Designing a minibinder against an XRE-family transcriptional regulator from Microbacteriaceae

The surface the binder covers is made of short stretches of helix and the loops beside them. One loop offers exposed backbone for hydrogen bonding, while the helices present leucines, alanines, a phenylalanine and an arginine. It belongs to a Microbacteriaceae transcriptional regulator with an XRE-family helix-turn-helix domain, and the sequence used may be only one domain of that protein.

Target sequence: MNATNVQQMNQPVAVIRPGLLDRLKGNSGIRNDEAFARLIGVSRATLQRFKNGDEVSMRAAVGISLAFGLGIGEIVEVRQVEGDPSSRSDVGAAS

Starting binder, 70 residues: PNPDGDVSPADERYLARLLGQTPRQLETLRQIVIAGEIDTEAFARHVAKRSEEGARLFRRFARYAKRLAQ

Folding the sequences together gives this model.
């Protein structure tokens, strides 16, 4: 499991900064997680995954950026895969 | 000429552009407003950080949506 197969998965990923979604909900005045999730077009489960730092699609990140007047860097942070050249270690291990 | 008058389809498209929302998102926002699940004043203030015109148009949109629900 080297760069050949993992190259698509080895790209940096965007995640939402911890706590940002709760602050956006509060600042925008939206009172319910269900309403917030519906507005951004995701399920409650997906919203919880975003809150836990799971990968965010580019469409969702851009939509949030425009809808809330934030720079994308204020919404997401880049999580790099911890795979140094010598530690191109086997991402084949399940994470 | 009424500030609380109808919001035209062109006004809605313009508002959606100012908010960065798709038409579907704007329709969902309308329903959230009607249901009272959002503080529209807080949302307008948040919008105003990028667009005073967007905040004004959103207030018209929200007031119209609430009136239709009555």
């Amino acid at each position: 499991m080297n760069a050949t197969n993992v190259q698509q998965m080895n790209q940096p990923v965007a995640v939402i900064r911890p706590g940002l979604l709760d602050r956006l909900k509060g600042n925008s005045g939206i009172r319910n997680d269900e309403a917030f999730a519906r507005l951004i077009g995701v399920s409650r489960a997906t919203l919880q995954r975003f809150k836990n730092g799971d990968e965010v699609s580019m469409r969702a990140a851009v939509g949030i950026s425009l809808a809330f007047g934030l720079g994308i860097g204020e919404i997401v942070e880049v999580r790099q895969v911890e795979g140094d050249p010598s530690s191109r270690s086997d991402v084949g291990a399940a994470s | 000429p009424n500030p609380d008058g109808d919001v035209s389809p062109a006004d809605e498209r313009y508002l959606a552009r100012l908010l960065g929302q798709t038409p579907r998102q704007l329709e969902t926002l309308r329903q959230i407003v009607i249901a009272g699940e959002i503080d529209t004043e807080a949302f307008a203030r948040h919008v105003a950080k990028r667009s005073e015109e967007g905040a004004r148009l959103f207030r018209r949109f929200a007031r119209y949506a609430k009136r239709l629900a009555q």

All structures and changes in binding described here are computed predictions, and none is measured.

In the starting model, a binder loop runs along the target's loop, with backbone hydrogen bonds from E37 to target R31 and from D39 to target G29. E37 also rests on target A35, and I38 on target I30. In the binder's second helix, T28 lies against target R38 and I32 against target A35. In its third, F43 packs on target S28 and shares a backbone hydrogen bond with it, while H46 meets target F68. Mutations are always in the binder, and each variant is built on and compared with the best design so far.

A42->F gives a large predicted loss. A42, in the third helix, only grazes target N27, S28 and G29. The phenylalanine packs against target N27 and S28, but F43 loses its backbone bond to target S28, D39 its packing on target G29, and H46 its contact with target F68. The ring seems to wedge the neighbouring residues away from the target.

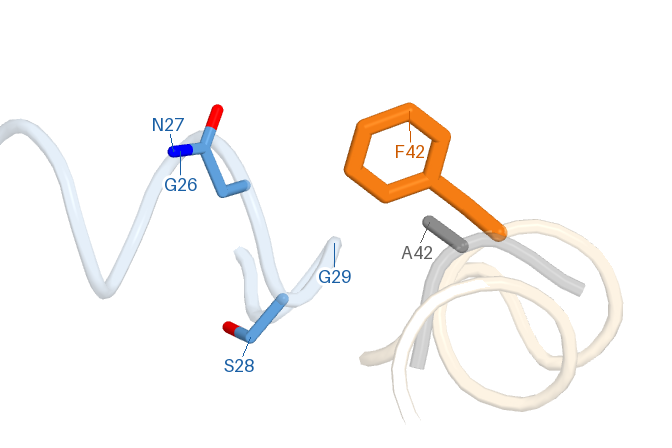
A42->F beside target G26, N27, S28 and G29, with the old side chain gray, the new one orange and the target's residues blue. The close-ups each come from a single predicted structure, whose polar contacts are dashed; the text goes by what most predictions agree on, which may be fewer bonds.

R50->L is expected to hurt. Farther along the third helix, R50 lightly touches target L66 and G69, and leucine makes equally faint contact with target F68 and G69. The contacts explain little, though a long, charged side chain may suit this exposed spot better than a hydrophobic one.

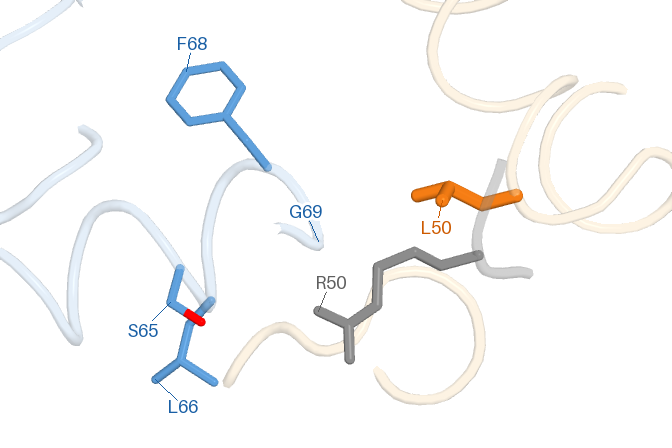
R50->L with target S65, L66, F68 and G69.

N2->P leaves predicted binding about the same and is not kept. This position is in the binder's N-terminal loop, where neither asparagine nor proline makes lasting contact with the target.

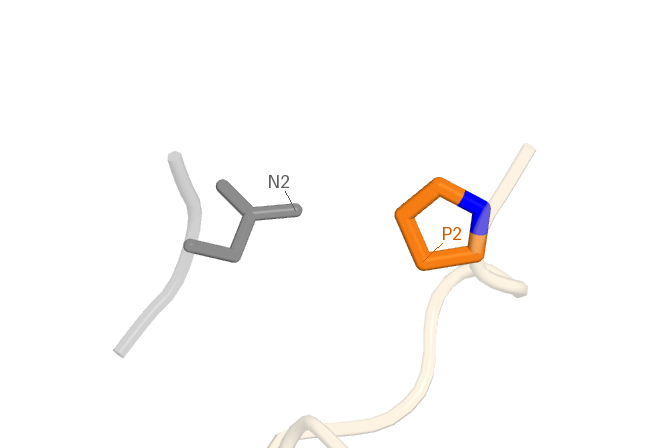
N2->P with the old binder laid onto the new pose and no target residue near enough to draw.

G20->Y and D39->Y together bring a predicted loss. In the loop after the first helix, G20 just brushes target L66, whereas tyrosine packs on target L66 and G69. Y39 keeps the aspartate's backbone bond and packing with target G29, and adds packing and a hydrogen bond with target R31. These added contacts do not account for the result. Losing glycine's flexibility or aspartate's charge could matter, but the effects cannot be separated.

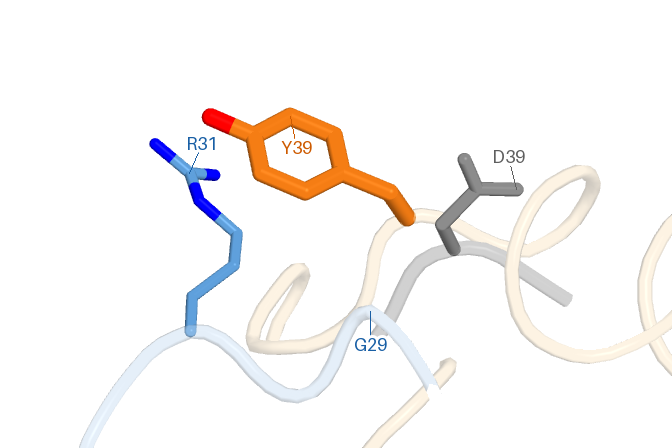
D39->Y with target G29 and R31.

Pairing L19->I with I38->F is expected to hurt badly. L19, in the first helix, sits at the fringe of target L66 and A67, and I38 packs on target I30. The variant has no reliably placed complex, so its contacts cannot be read. An aromatic ring may crowd the paired loops, or the beta-branched isoleucine may disturb the helix.

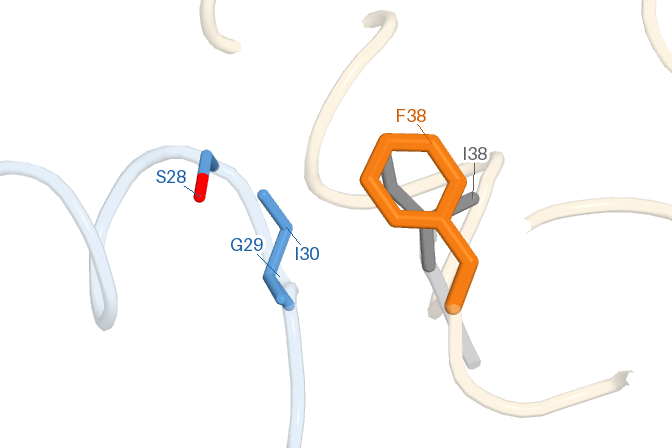
I38->F with target S28, G29 and I30.

T28->M with E37->N yields a predicted loss. Methionine lies against target R38 as threonine does. Asparagine retains the backbone bond to target R31, but lacks glutamate's charge and no longer rests on target A35. That missing contact is a plausible cause, although the methionine may contribute.

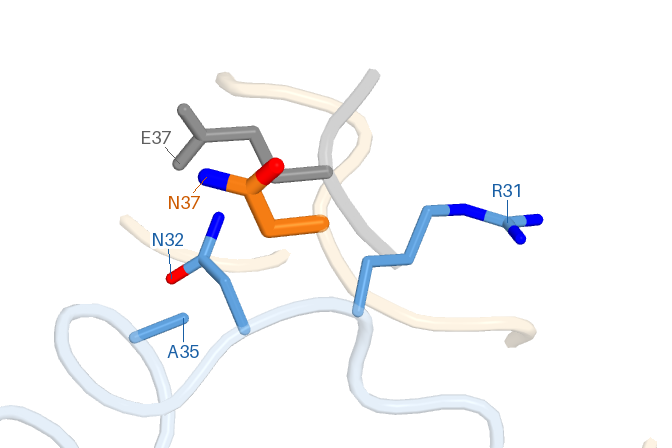
E37->N with target R31, N32 and A35.

For G36->Y, the predicted loss is large. G36 sits just ahead of the binder's hydrogen-bonded loop segment and only skims target R31. With tyrosine there, the binder's position on the target becomes uncertain. Glycine can adopt backbone angles that other residues resist, so this turn may need its flexibility, its small size or both.

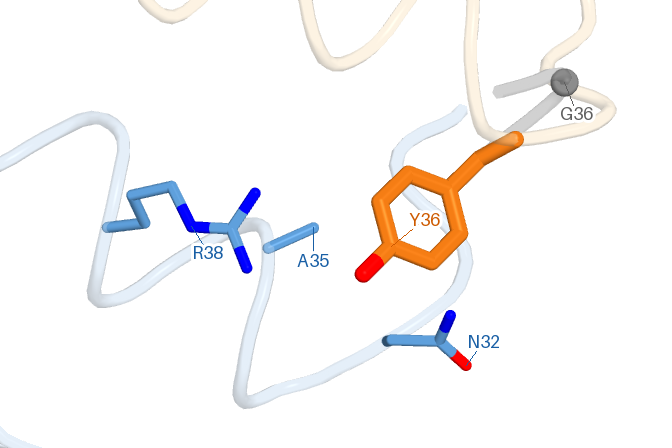
G36->Y near target N32, A35 and R38, with the variant laid onto the earlier design's pose.

A42->E makes essentially no predicted difference and is not carried forward. Glutamate packs on target G29, which alanine only grazes, and binder Q21 settles against target A67. Set beside the phenylalanine variant, this suggests that position 42 can take a flexible polar side chain more easily than a rigid ring.

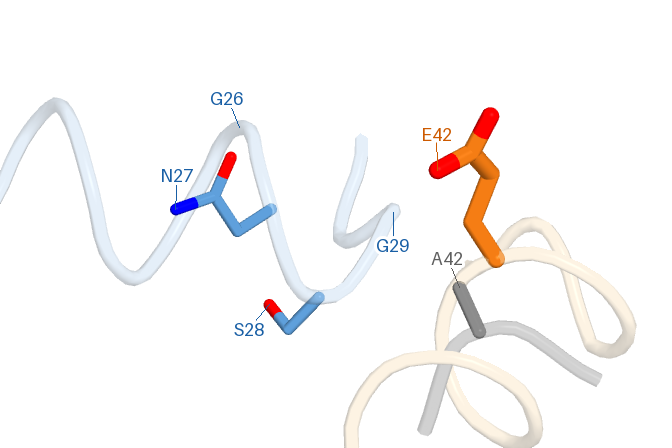
A42->E with target G26, N27, S28 and G29.

Q21->D combined with E37->R is expected to hurt a great deal. Q21, in the loop before the second helix, makes slight contact with target L39 and A67, while E37 lies on target R31 and A35. No dependable pose emerges for the variant. Arginine would bring positive charge near target R31 and R38, and aspartate shortens the reach of position 21, so either could be responsible.

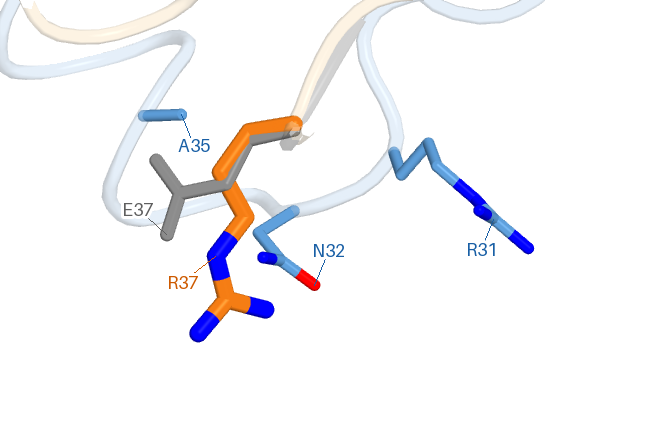
E37->R near target R31, N32 and A35, with the variant laid onto the earlier design's pose.

I32->M and F43->Y together give a predicted gain, and this variant becomes the best design so far. Methionine keeps isoleucine's contact with target A35 and also reaches target I30, as suits a longer, flexible hydrophobic side chain. Tyrosine preserves phenylalanine's contacts with target S28 and adds a hydrogen bond to the backbone of target A67. Binder Q21 also packs on target A67. Both mutations look useful, but neither can be credited alone.

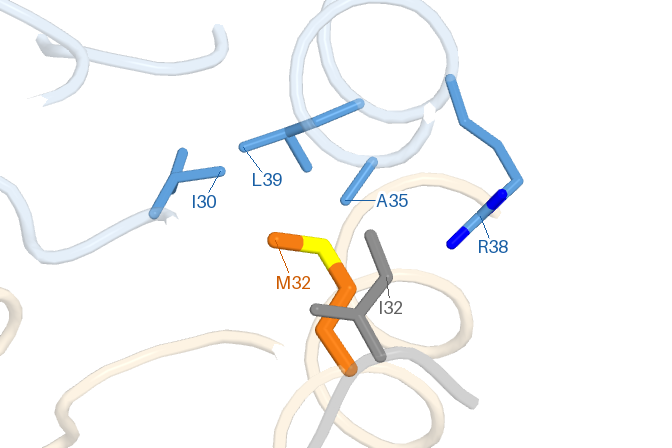
I32->M with target I30, A35, R38 and L39.

T28->A produces a large predicted loss. In the best design so far, T28 packs on target R38 and L39, and alanine reaches only the arginine. Hydrogen bonds from Y43 to the backbone of target A67 and from H46 to that of target F68 also disappear. The second helix probably needs more bulk here to sit firmly on the target.

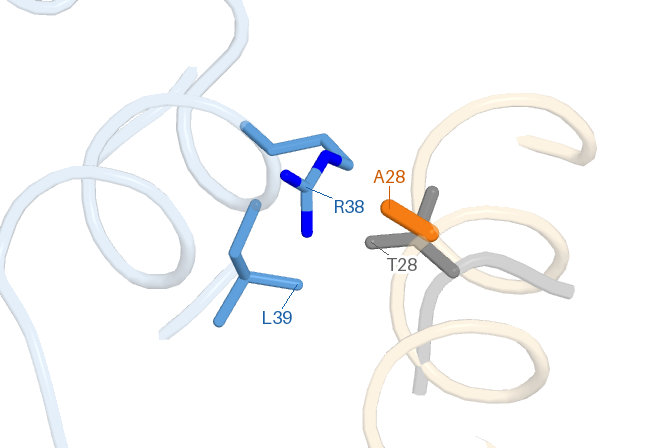
T28->A with target R38 and L39.

T28->I is expected to help and is carried forward along with M32 and Y43. Isoleucine packs on target R38 and L39, as threonine does. It keeps the beta branch but replaces the hydroxyl with hydrocarbon, which probably better matches the leucine and the aliphatic stem of the arginine. The Y43 and H46 hydrogen bonds vanish here too, so their absence is unlikely to be the whole explanation for the alanine result.

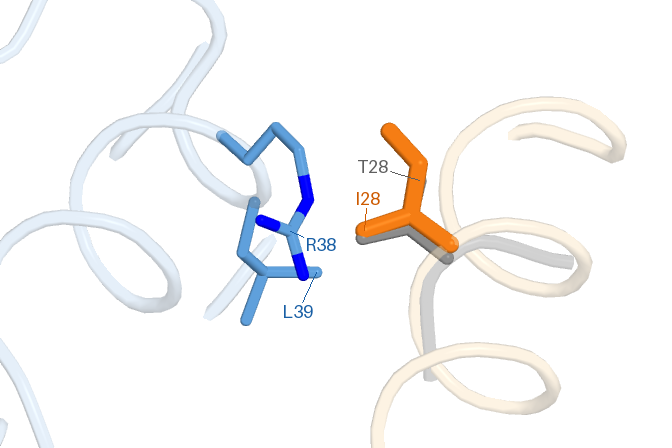
T28->I with target R38 and L39.

With E37->Q and R50->V comes a large predicted loss. In the best design so far, E37 forms a salt bridge with target R38 and R50 packs on target G69. Glutamine keeps the backbone bond to target R31 and the contact with target A35, but cannot form the salt bridge, and valine has no steady contact with the target. Binder Q21 also leaves target A67, and Q25 loses a hydrogen bond to the backbone of target G63. Either mutation, or both, could be to blame.

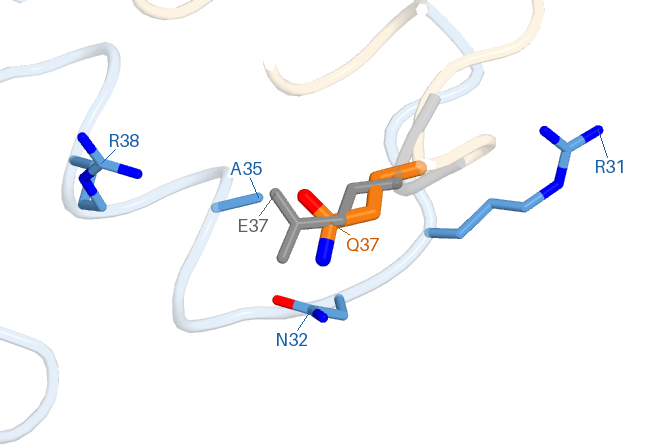
E37->Q with target R31, N32, A35 and R38.

M32->W is expected to hurt severely. Methionine fits against target I30 and A35, whereas the tryptophan variant cannot be placed on the target with confidence. A space that accepts isoleucine or methionine is probably too tight for a broad, rigid indole.

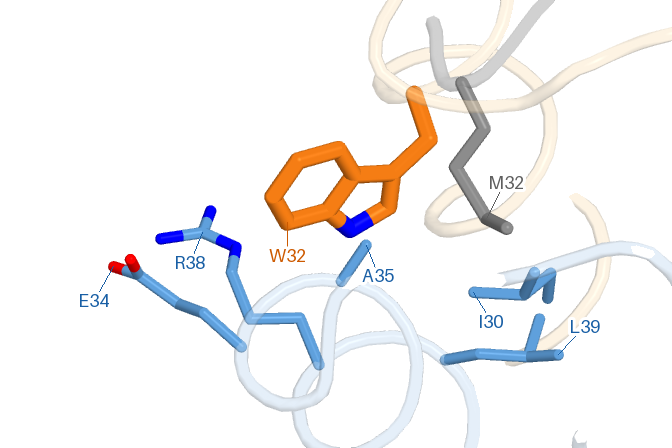
M32->W with target I30, E34, A35, R38 and L39.

D39->S leads to a large predicted loss. Serine keeps the backbone bond to target G29 but gives up aspartate's packing on it. Tyrosine retained that packing in an earlier variant that also fared worse, albeit alongside another mutation. Both replacements remove a negative charge near target R31, which may matter even though no salt bridge is modelled there.

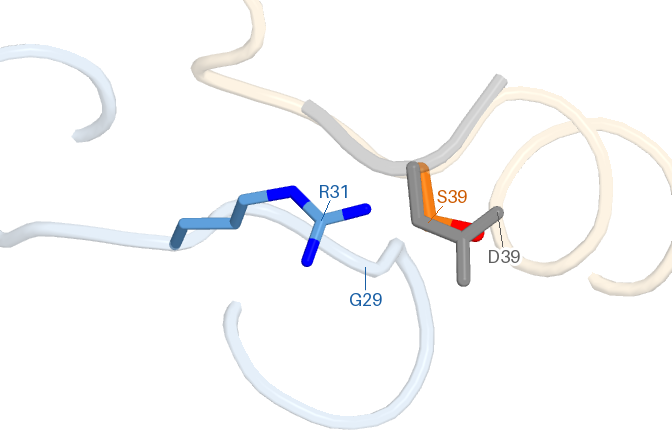
D39->S with target G29 and R31.

E37->S is also expected to hurt greatly. The backbone bond to target R31 survives, but serine loses both the packing on target A35 and the salt bridge with target R38. Since position 37 changes alone here, this is the clearest sign that glutamate's side chain matters, probably for its length and charge. It also fits the losses in the paired variants carrying asparagine, arginine or glutamine.

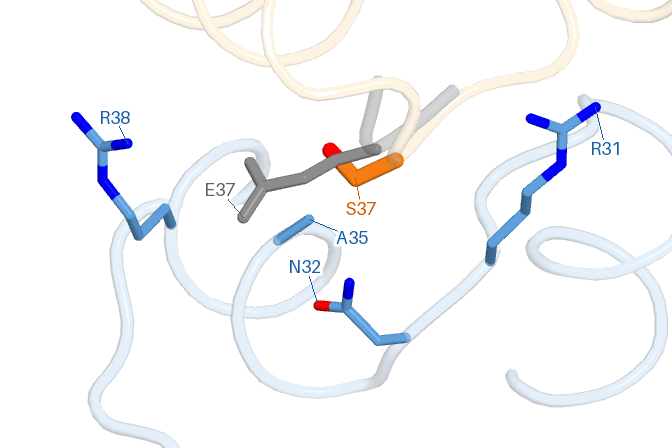
E37->S with target R31, N32, A35 and R38.

The outcome of R50->Y is a large predicted loss. Tyrosine packs on target G69 as arginine does, but contacts elsewhere give way: Q21 with target A67, Q25 with the backbone of target G63, and I28 with target L39. The ring may shift how the binder sits. Together with the leucine and valine variants, this points to a preference for a long, flexible polar side chain.

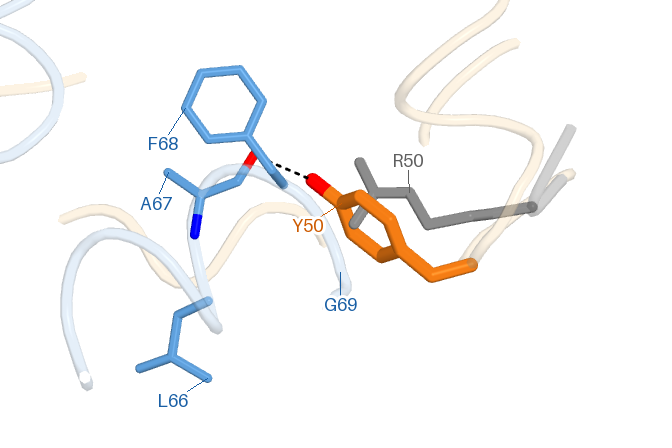
R50->Y with target L66, A67, F68 and G69.

H46->F gives a predicted gain and is kept. Histidine, in the third helix, packs on target S28 and F68, and phenylalanine extends that contact to target L24 and N27. A nonpolar ring likely suits the patch formed by the target's leucine and phenylalanine. R50 also gains a hydrogen bond to the backbone of target F68, while binder L29 loses its packing on target L39.

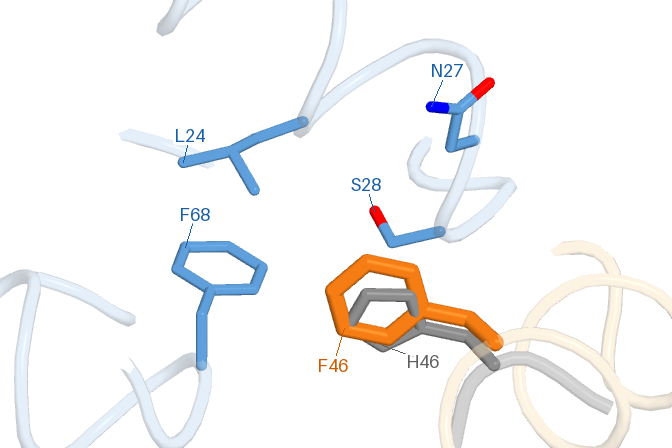
H46->F with target L24, N27, S28 and F68.

The best design overall carries T28->I, I32->M, F43->Y and H46->F. It shows a large predicted gain over the starting binder, and its interface is modelled with confidence.

Final sequence: PNPDGDVSPADERYLARLLGQTPRQLEILRQMVIAGEIDTEAYARFVAKRSEEGARLFRRFARYAKRLAQ

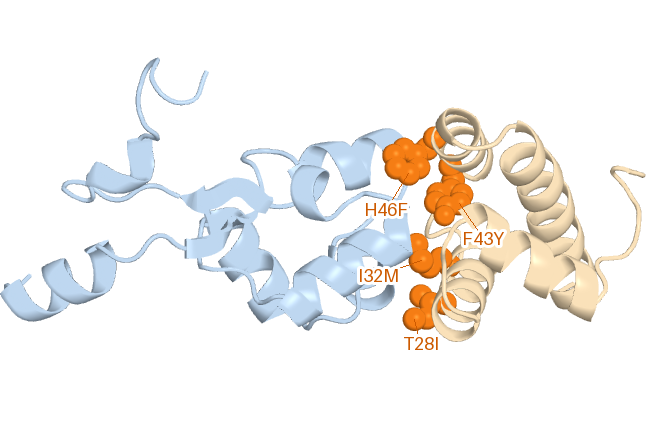
The whole final complex, with the target pale blue, the binder pale orange and side chains that differ from the start as orange spheres.

Against this target, the predictions favor a binder loop that pairs with the backbone of target G29 and R31, flanked by closely fitted hydrophobic side chains. In that loop they favor glycine at 36, glutamate at 37 to rest on target A35 and pair with target R38, and aspartate at 39. I38 covers target I30, though its only replacement is part of a double mutation.

On the helices, they favor isoleucine at 28 against target R38 and L39, and phenylalanine at 46 against target L24 and F68. Methionine at 32, over target I30 and A35, and tyrosine at 43, over target S28, are supported as a pair. Arginine is preferred at 50, where it reaches the backbone of target F68. Q21 and Q25 add hydrogen bonds to the target's backbone, the former at A67 and the latter at L39 and G63.

The predictions argue against large aromatic rings at binder positions 32, 36, 42 and 50, against shrinking position 28, and against removing the acidic side chains at 37 and 39. Extra contact alone is a poor guide: added bulk is expected to help where it meets the target's nonpolar side chains and leaves the paired loops in place.